Student: What is the target, and how does the starting design sit on it?

Tutor: It is an AraC family ligand binding domain-containing protein from Mitsuokella jalaludinii, possibly just one domain of it. The binder is a nanobody, and it starts without a reliably predicted position. Every structure and binding effect here is computed, not measured.

Student: Then here are the sequences, each numbered sequentially rather than by an antibody scheme.

Target: MAIEEPGVLWRDGVYFYAASNFAKQHLFYPMWGATYELDSPYRIRRDYMDAYMIQYVARGALHFKLRGHHFVAKEGELVLLACREKNDYWSEGTARVKWFHFNGREVGPLLERIYETNGSGHMSTFFGARVEPLIDDILQGLMQ

Starting nanobody: EVQLVESGGGLVQAGGSLRLSCVASGITLGYDPSAWYRQPPGNERDWVATILADNTIYADSVKGRFTVSRDNAKNTLYLQMNSLEPEDTATYYCWDGDLSIWGQGTLVTVSS

Predicted complex (target, then binder):
């Protein structure tokens, strides 16, 4: 079937996890995710979704506008964002990204702590590259 | 206002078929996952099936009997239920990931 999402050239996914009531009450749990190959005009503009997201840039660049600030995540970098707030992101030409949505009762407080300590949800190549294998494990787990 | 409205439930004999519909308003079904859940009497809500783009997945208990689909032109999610068994008796709920919202449910009763 042809991919109907604008700017998505190819994908592995999207994979969905049906979290148990226990996980929803007590754990951080992934919800859905994929690996995408992007081109223009890929852009997401979202006012609200009850979830959080990790976007990892495996190749190319992804632009973000979060909390009124514009920044660019490049190859090897990662962005943690709250989809419960206005979020706007788009590809800069061709890119490959690995992403998933997740939730948990304590994700919000943890995200705010990370934002305070790091200054934003944008994480450098050193941190992102160390996390990529874990992202791959999460996406592999969602596939099953 | 954003809402999901389920319909199509009712009483059916074992071995029968039923098609549930879930009409969305205030959101557009499409790129986020949409799902069906069910709550048997006196039990917790259980996942049944999910559709996201062109991917579908099913709980083991319904594989081969139930089919989830989506009609984007009508902004409607469907659940086709075949070979119904008394254990399928439940209130069926529609869920969509755009705002993580639920419908109000439609009751399916399968008699032996």
């Amino acid at each position: 079937m042809a991919i109907e999402e604008p700017g998505v050239l190819w994908r592995d996914g999207v994979y969905f996890y049906a979290a148990s009531n226990f996980a929803k009450q007590h754990l951080f749990y992934p919800m859905w995710g994929a690996t995408y190959e992007l081109d223009s005009p890929y852009r997401i503009r979202r006012d609200y979704m009850d979830a959080y997201m990790i976007q990892y840039v495996a190749r190319g660049a992804l632009h973000f506008k979060l909390r009124g600030h514009h920044f660019v995540a490049k190859e090897g970098e990662l962005v943690l964002l709250a989809c419960r707030e206005k979020n706007d992101y788009w590809s800069e030409g061709t890119a490959r990204v690995k992403w998933f949505h997740f939730n948990g009762r304590e994700v919000g407080p943890l995200l705010e702590r990370i934002y305070e300590t790091n200054g934003s949800g944008h994480m450098s190549t050193f941190f992102g590259a160390r996390v990529e294998p874990l992202i791959d494990d999460i996406l592999q787990g969602l596939m099953q | 206002e954003v809402q999901l409205v389920e319909s199509g439930g009712g009483l059916v004999q074992a071995g029968g078929s039923l098609r549930l519909s879930c009409v969305a308003s205030g959101i557009t079904l499409g790129y986020d996952p949409s799902a069906w859940y069910r709550q048997p009497p006196g039990n917790e809500r259980d996942w049944v099936a999910t559709i996201l783009a062109d991917n579908t997945i099913y709980a083991d208990s319904v594989k081969g009997r139930f089919t989830v689909s989506r009609d984007n032109a009508k902004n409607t999610l469907y659940l086709q239920m075949n070979s119904l068994e008394p254990e399928d008796t439940a209130t069926y709920y529609c869920w969509d990931g755009d705002l993580s919202i639920w419908g109000q449910g439609t009751l399916v009763t399968v008699s032996s």

What does the nanobody mutation D32->S do in CDR1?

Tutor: It is expected to hurt. It removes a negative charge, but neither version has a dependable pose, so contacts cannot say why.

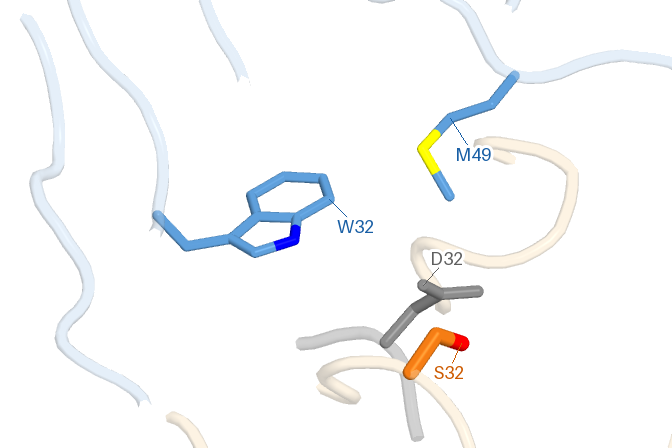
Binder D32->S near target W32 and M49, with the old side chain gray, the new one orange and target residues blue. Dashes in these pictures mark polar contacts in a single prediction; the discussion ignores those that don't recur across predictions.

Student: What about L52->N in CDR2 with G97->D in CDR3?

Tutor: The variant ranks lower. Both mutations add polarity, but the placement remains too uncertain to interpret.

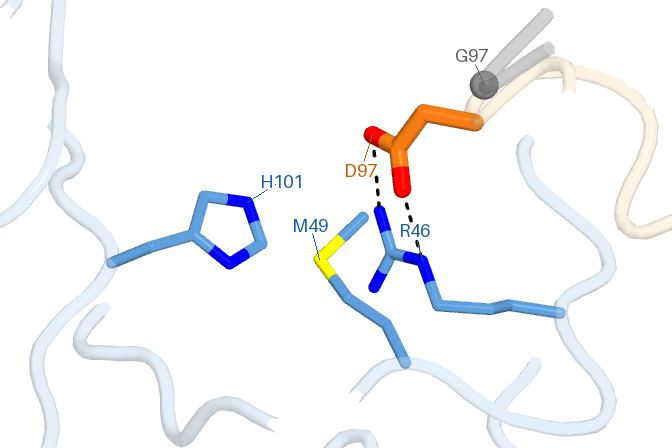
G97->D near target R46, M49 and H101, with the old binder laid onto the new pose.

Student: And L52->M with S100->K in CDR3?

Tutor: Predicted affinity decreases. Again no trustworthy pose emerges, and the starting design remains the running best.

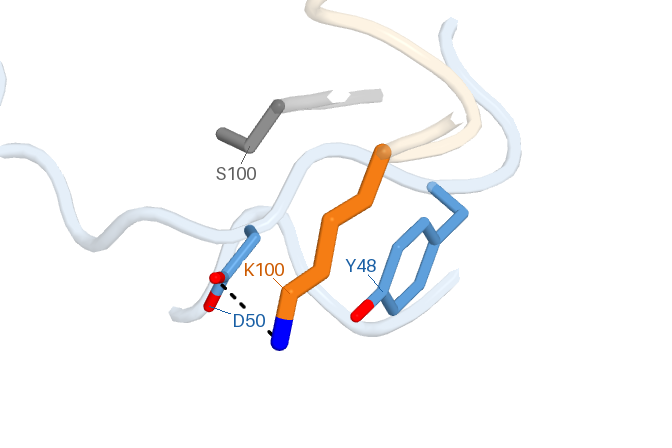
S100->K near target Y48 and D50.

Student: What about L52->I with D98->S in CDR3?

Tutor: The modelled interaction gets much stronger, making this the running best. A defined pose appears: binder I52 rests against target V14 and W32, and binder S98 forms a backbone-to-backbone hydrogen bond with target D50. Isoleucine branches closer to the backbone than leucine and may fit that hydrophobic patch better, while serine removes a negative charge near D50. Either could be responsible.

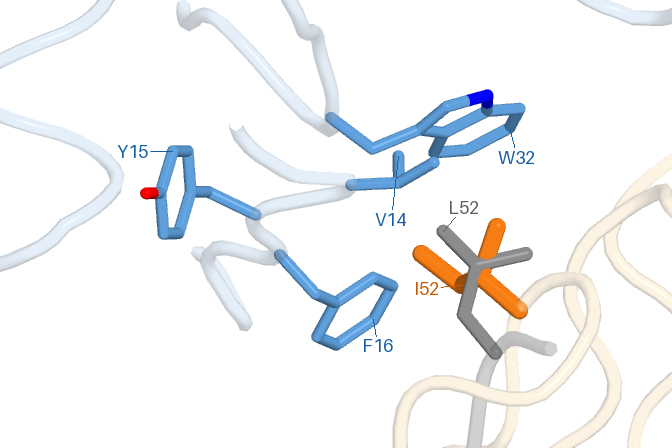
L52->I near target V14, Y15, F16 and W32.

Student: Building on that, what does G97->V do?

Tutor: It comes out behind in the prediction. Glycine only grazes target W32 and M49, whereas valine leans on both and makes a backbone hydrogen bond to target D50. Binder N55 also gains a hydrogen bond to target R11. However, binder S98 loses its bond to D50, and binder W95 leaves target F16, so the added bulk may displace the loop.

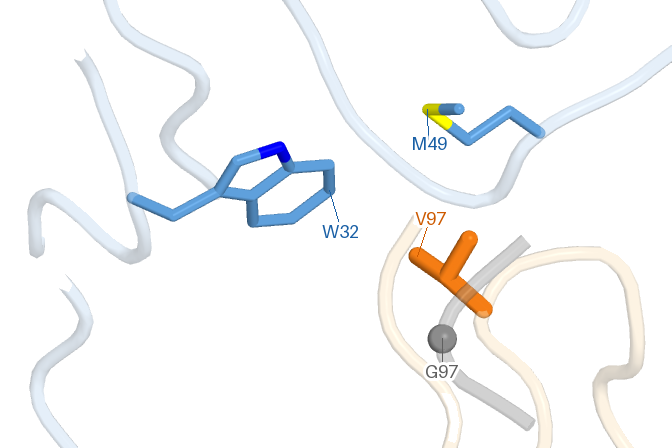
G97->V near target W32 and M49.

Student: How about Y31->N in CDR1 with S100->P?

Tutor: Predicted affinity falls. Binder Y31 lies along target E4, E5 and P6 and hydrogen-bonds to the E4 backbone; asparagine merely brushes E5. Proline lacks the hydroxyl of binder S100 and loses its hydrogen bond and packing with target D50. The S98 backbone bond goes too, so the cost could come from either loop.

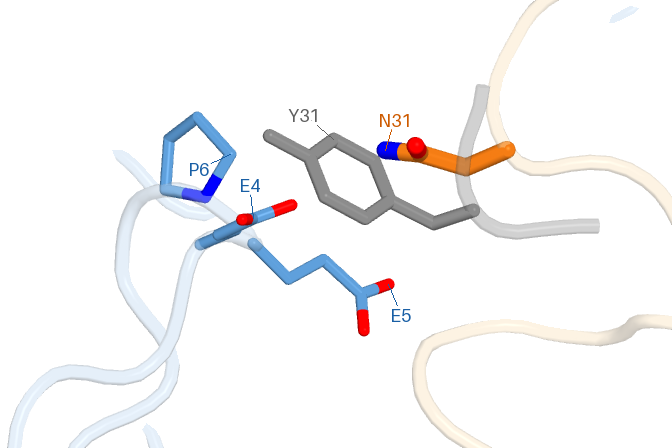
Y31->N near target E4, E5 and P6.

Student: And I57->Y in CDR2?

Tutor: The predicted ranking is essentially unchanged, so it is not kept. Tyrosine preserves isoleucine's contacts with target Y15 and F16 and hydrogen-bonds to the target V14 backbone, while binder N55 bonds to the target G13 backbone. These extra bonds bring no clear gain.

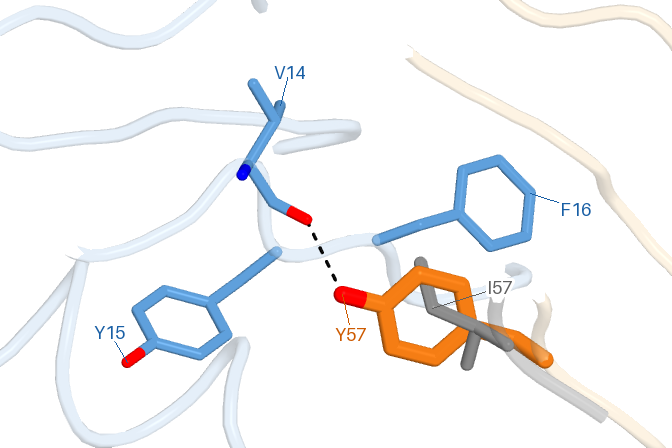
I57->Y near target V14, Y15 and F16.

Student: What happens with P33->M in CDR1 and I52->L?

Tutor: The variant ranks far lower, and its pose becomes uncertain. Binder P33 and I52 both touch target W32 in the running best, so changing both may undo the fit around that ring.

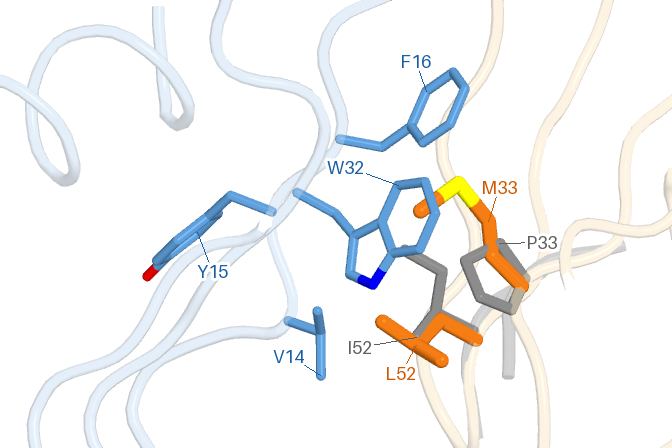
I52->L and P33->M near target V14, Y15, F16 and W32, with the variant laid onto the earlier design's pose.

Student: What about S34->T in CDR1?

Tutor: It is expected to help and is carried forward. Neither residue touches the target consistently, so contacts do not explain the gain. Threonine's extra methyl might steady the nanobody's own structure.

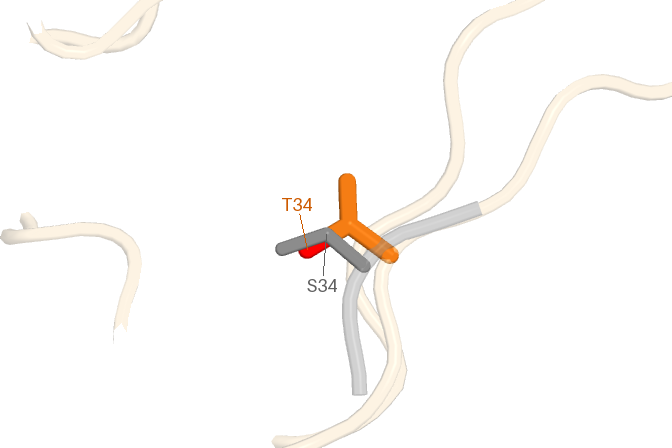
S34->T, with no target residue close enough to draw.

Student: And I57->F with S98->D?

Tutor: The modelled interaction gets much weaker. Phenylalanine keeps the contact with target F16 and adds Y15, and aspartate keeps the backbone bond to target D50. Yet binder D32 leaves target M49, and binder W95 leaves F16. Returning an acid to the neighbourhood of D50 is a plausible cause, though it is not isolated.

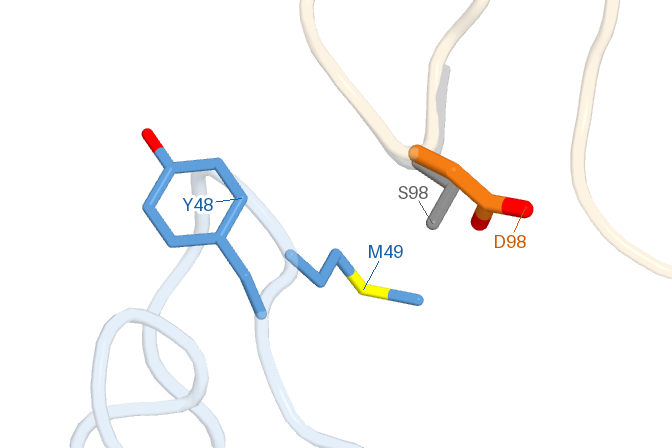
S98->D near target Y48 and M49.

Student: What about Y31->V with A53->V in CDR2?

Tutor: Predicted affinity increases, and both join the running best. Binder V31 gives up tyrosine's hydrogen bond but nestles against target I3 and E5. Binder V53 presses on target E5 and R11, where alanine only skims R11 and V14. Binder R70 also reaches I3, and binder D54 no longer sits near the like-charged target E4. The valines may suit the nonpolar stems of E5 and R11, though their contributions cannot be separated.

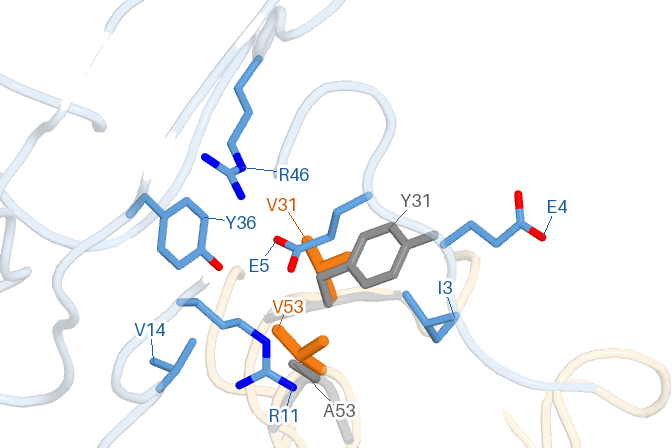
Y31->V and A53->V near target I3, E4, E5, R11, V14, Y36 and R46.

Student: What does D32->Y do?

Tutor: It comes out far behind in the prediction. Binder D32 forms a salt bridge with target R46 and touches M49; tyrosine only grazes target E5, W32 and I44. The pose shifts, creating some contacts but pulling binder V31, I52 and V53 off target I3, W32 and E5, respectively. Since serine also ranks lower here, aspartate's charge may matter as well as its size.

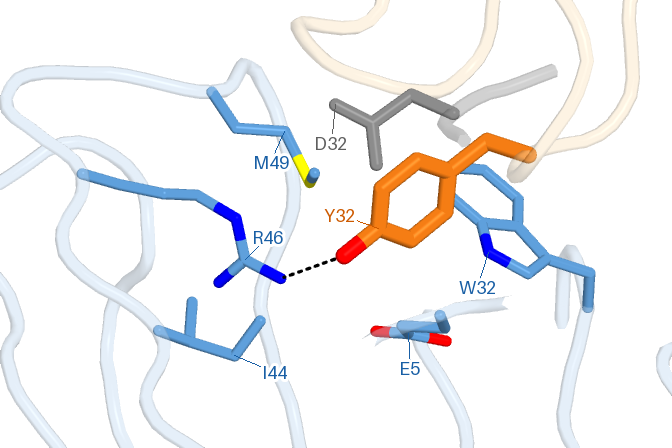
D32->Y near target E5, W32, I44, R46 and M49.

Student: And I52->L with V53->A?

Tutor: Predicted affinity drops sharply. Leucine still meets target V14 and W32 and adds F16, but alanine loses target E5 and hardly reaches R11. Binder V31 and R70 also lose their hold on the target's N-terminal stretch. The two CDR2 residues may together position their neighbours.

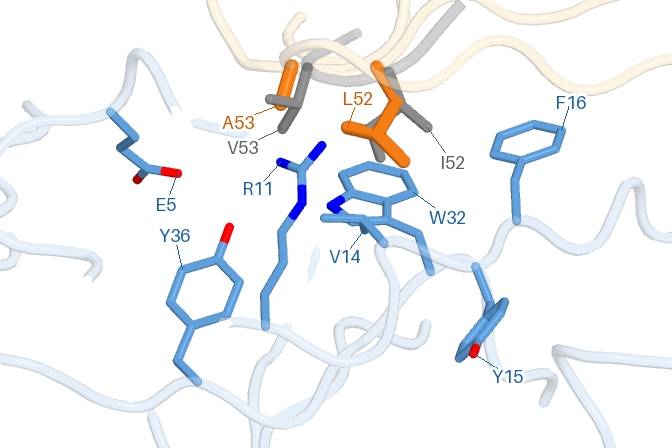
I52->L and V53->A near target E5, R11, V14, Y15, F16, W32 and Y36.

Student: How about P33->M with I57->M?

Tutor: The pair is expected to hurt badly. Binder M33 touches target F16 and W32 just as proline does, and M57 settles against F16. However, binder V31 loses target I3 and E5, and binder D32 loses its salt bridge. Proline's rigidity may hold CDR1 in shape, though it is never replaced alone.

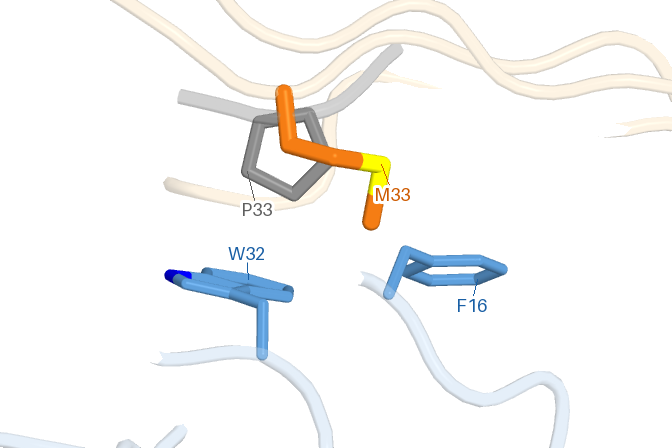
P33->M near target F16 and W32.

Student: What about G97->E with S100->P?

Tutor: This ranks much lower. Glutamate contacts target M31 and W32 and makes a backbone bond to target D50, but brings like charges together there. Proline again forfeits serine's bond to D50. Binder V31, V53 and W95 lose contacts too, suggesting a disturbance beyond CDR3.

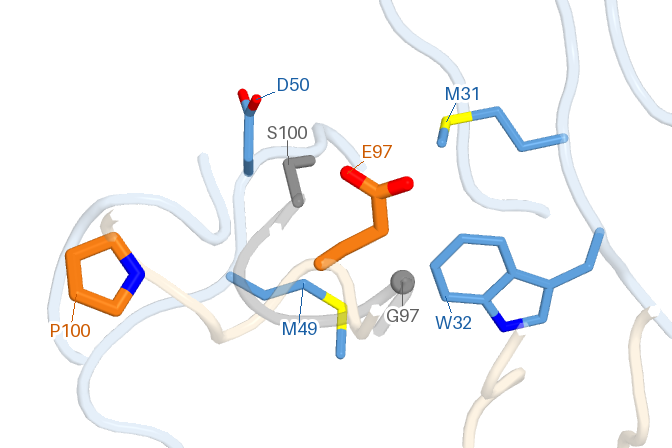
G97->E and S100->P near target M31, W32, M49 and D50.

Student: And W95->I in CDR3?

Tutor: The modelled interaction weakens greatly, and the pose is no longer dependable. Binder W95 rests against target F16, and the smaller isoleucine probably cannot replace that broad aromatic surface.

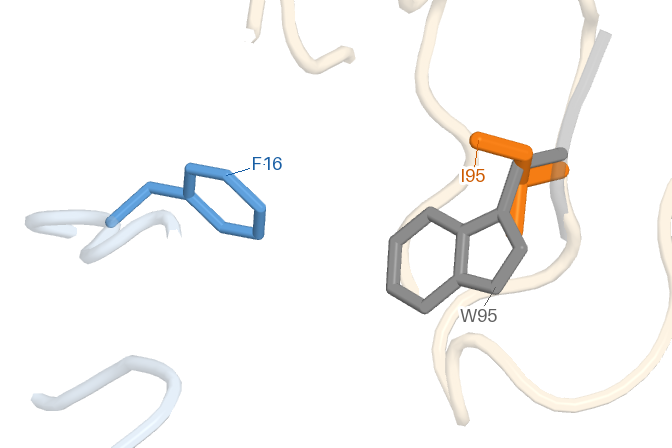
W95->I near target F16.

Student: What about L29->F in CDR1 with I57->Y?

Tutor: The variant comes out ahead in the prediction and is kept. Binder I57 only brushes target V14 and F16 here, while tyrosine lies against Y15 and F16 and bonds to the V14 backbone. Position 29 makes no lasting target contact either way. The gain comes despite losing the binder's D32 salt bridge and R70 contact. Tyrosine alone is neutral in the earlier design, so the benefit could reflect F29, the changed surroundings, or both.

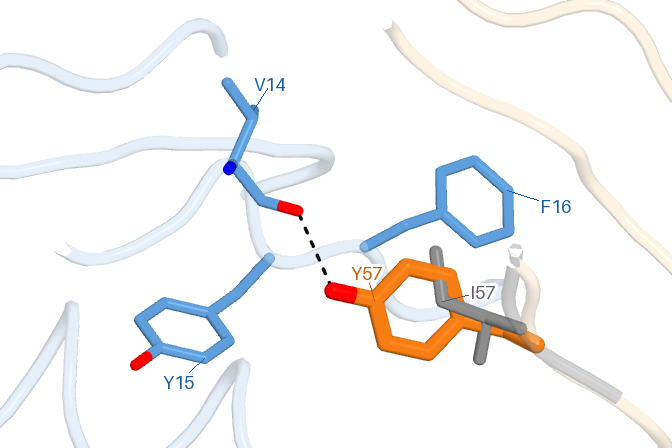
I57->Y near target V14, Y15 and F16.

Student: Which design is best overall?

Tutor: That one, carrying L29->F, Y31->V, S34->T, L52->I, A53->V, I57->Y and D98->S. It ranks far above the start, with a confidently predicted interface.

Final nanobody: EVQLVESGGGLVQAGGSLRLSCVASGITFGVDPTAWYRQPPGNERDWVATIIVDNTYYADSVKGRFTVSRDNAKNTLYLQMNSLEPEDTATYYCWDGSLSIWGQGTLVTVSS

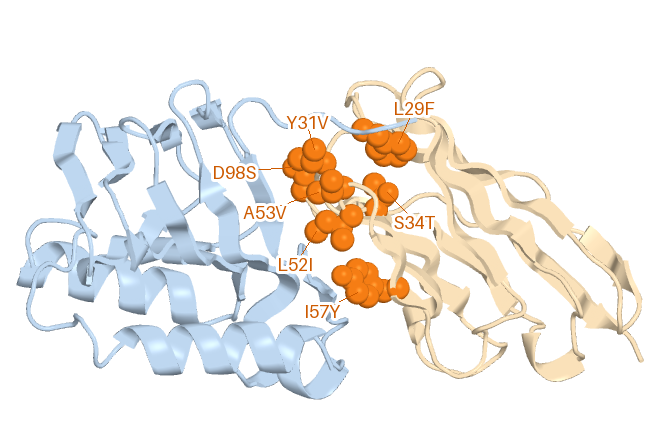
The final complex, with the target pale blue, the binder pale orange and side chains that differ from the start as orange spheres.

Student: So what does this target want from a binder?

Tutor: The predictions favor close hydrophobic cover of target V14, F16 and W32. Binder P33, W47, T50, I52, Y57 and W95 provide it, with the clearest single-mutation evidence for the large aromatic at 95. Compact valines at binder 31 and 53 suit the patch around target I3, E5 and R11.

Polar partners complete the modelled interface. Binder D54 pairs with target R11, binder N55 and Y57 bond to the target backbone at G13 and V14, and binder E44 bonds to target N21. Target D50 suits small, uncharged residues, with binder S98 bonding through its backbone and S100 adding another hydrogen bond.

The predictions also favor keeping binder D32 and G97, and threonine at 34. They discourage acids at binder 97 or 98, proline at 100, methionine at 33 and leucine at 52, although that evidence comes from paired mutations. Above all, they disfavor gaining a local contact at the cost of the surrounding fit.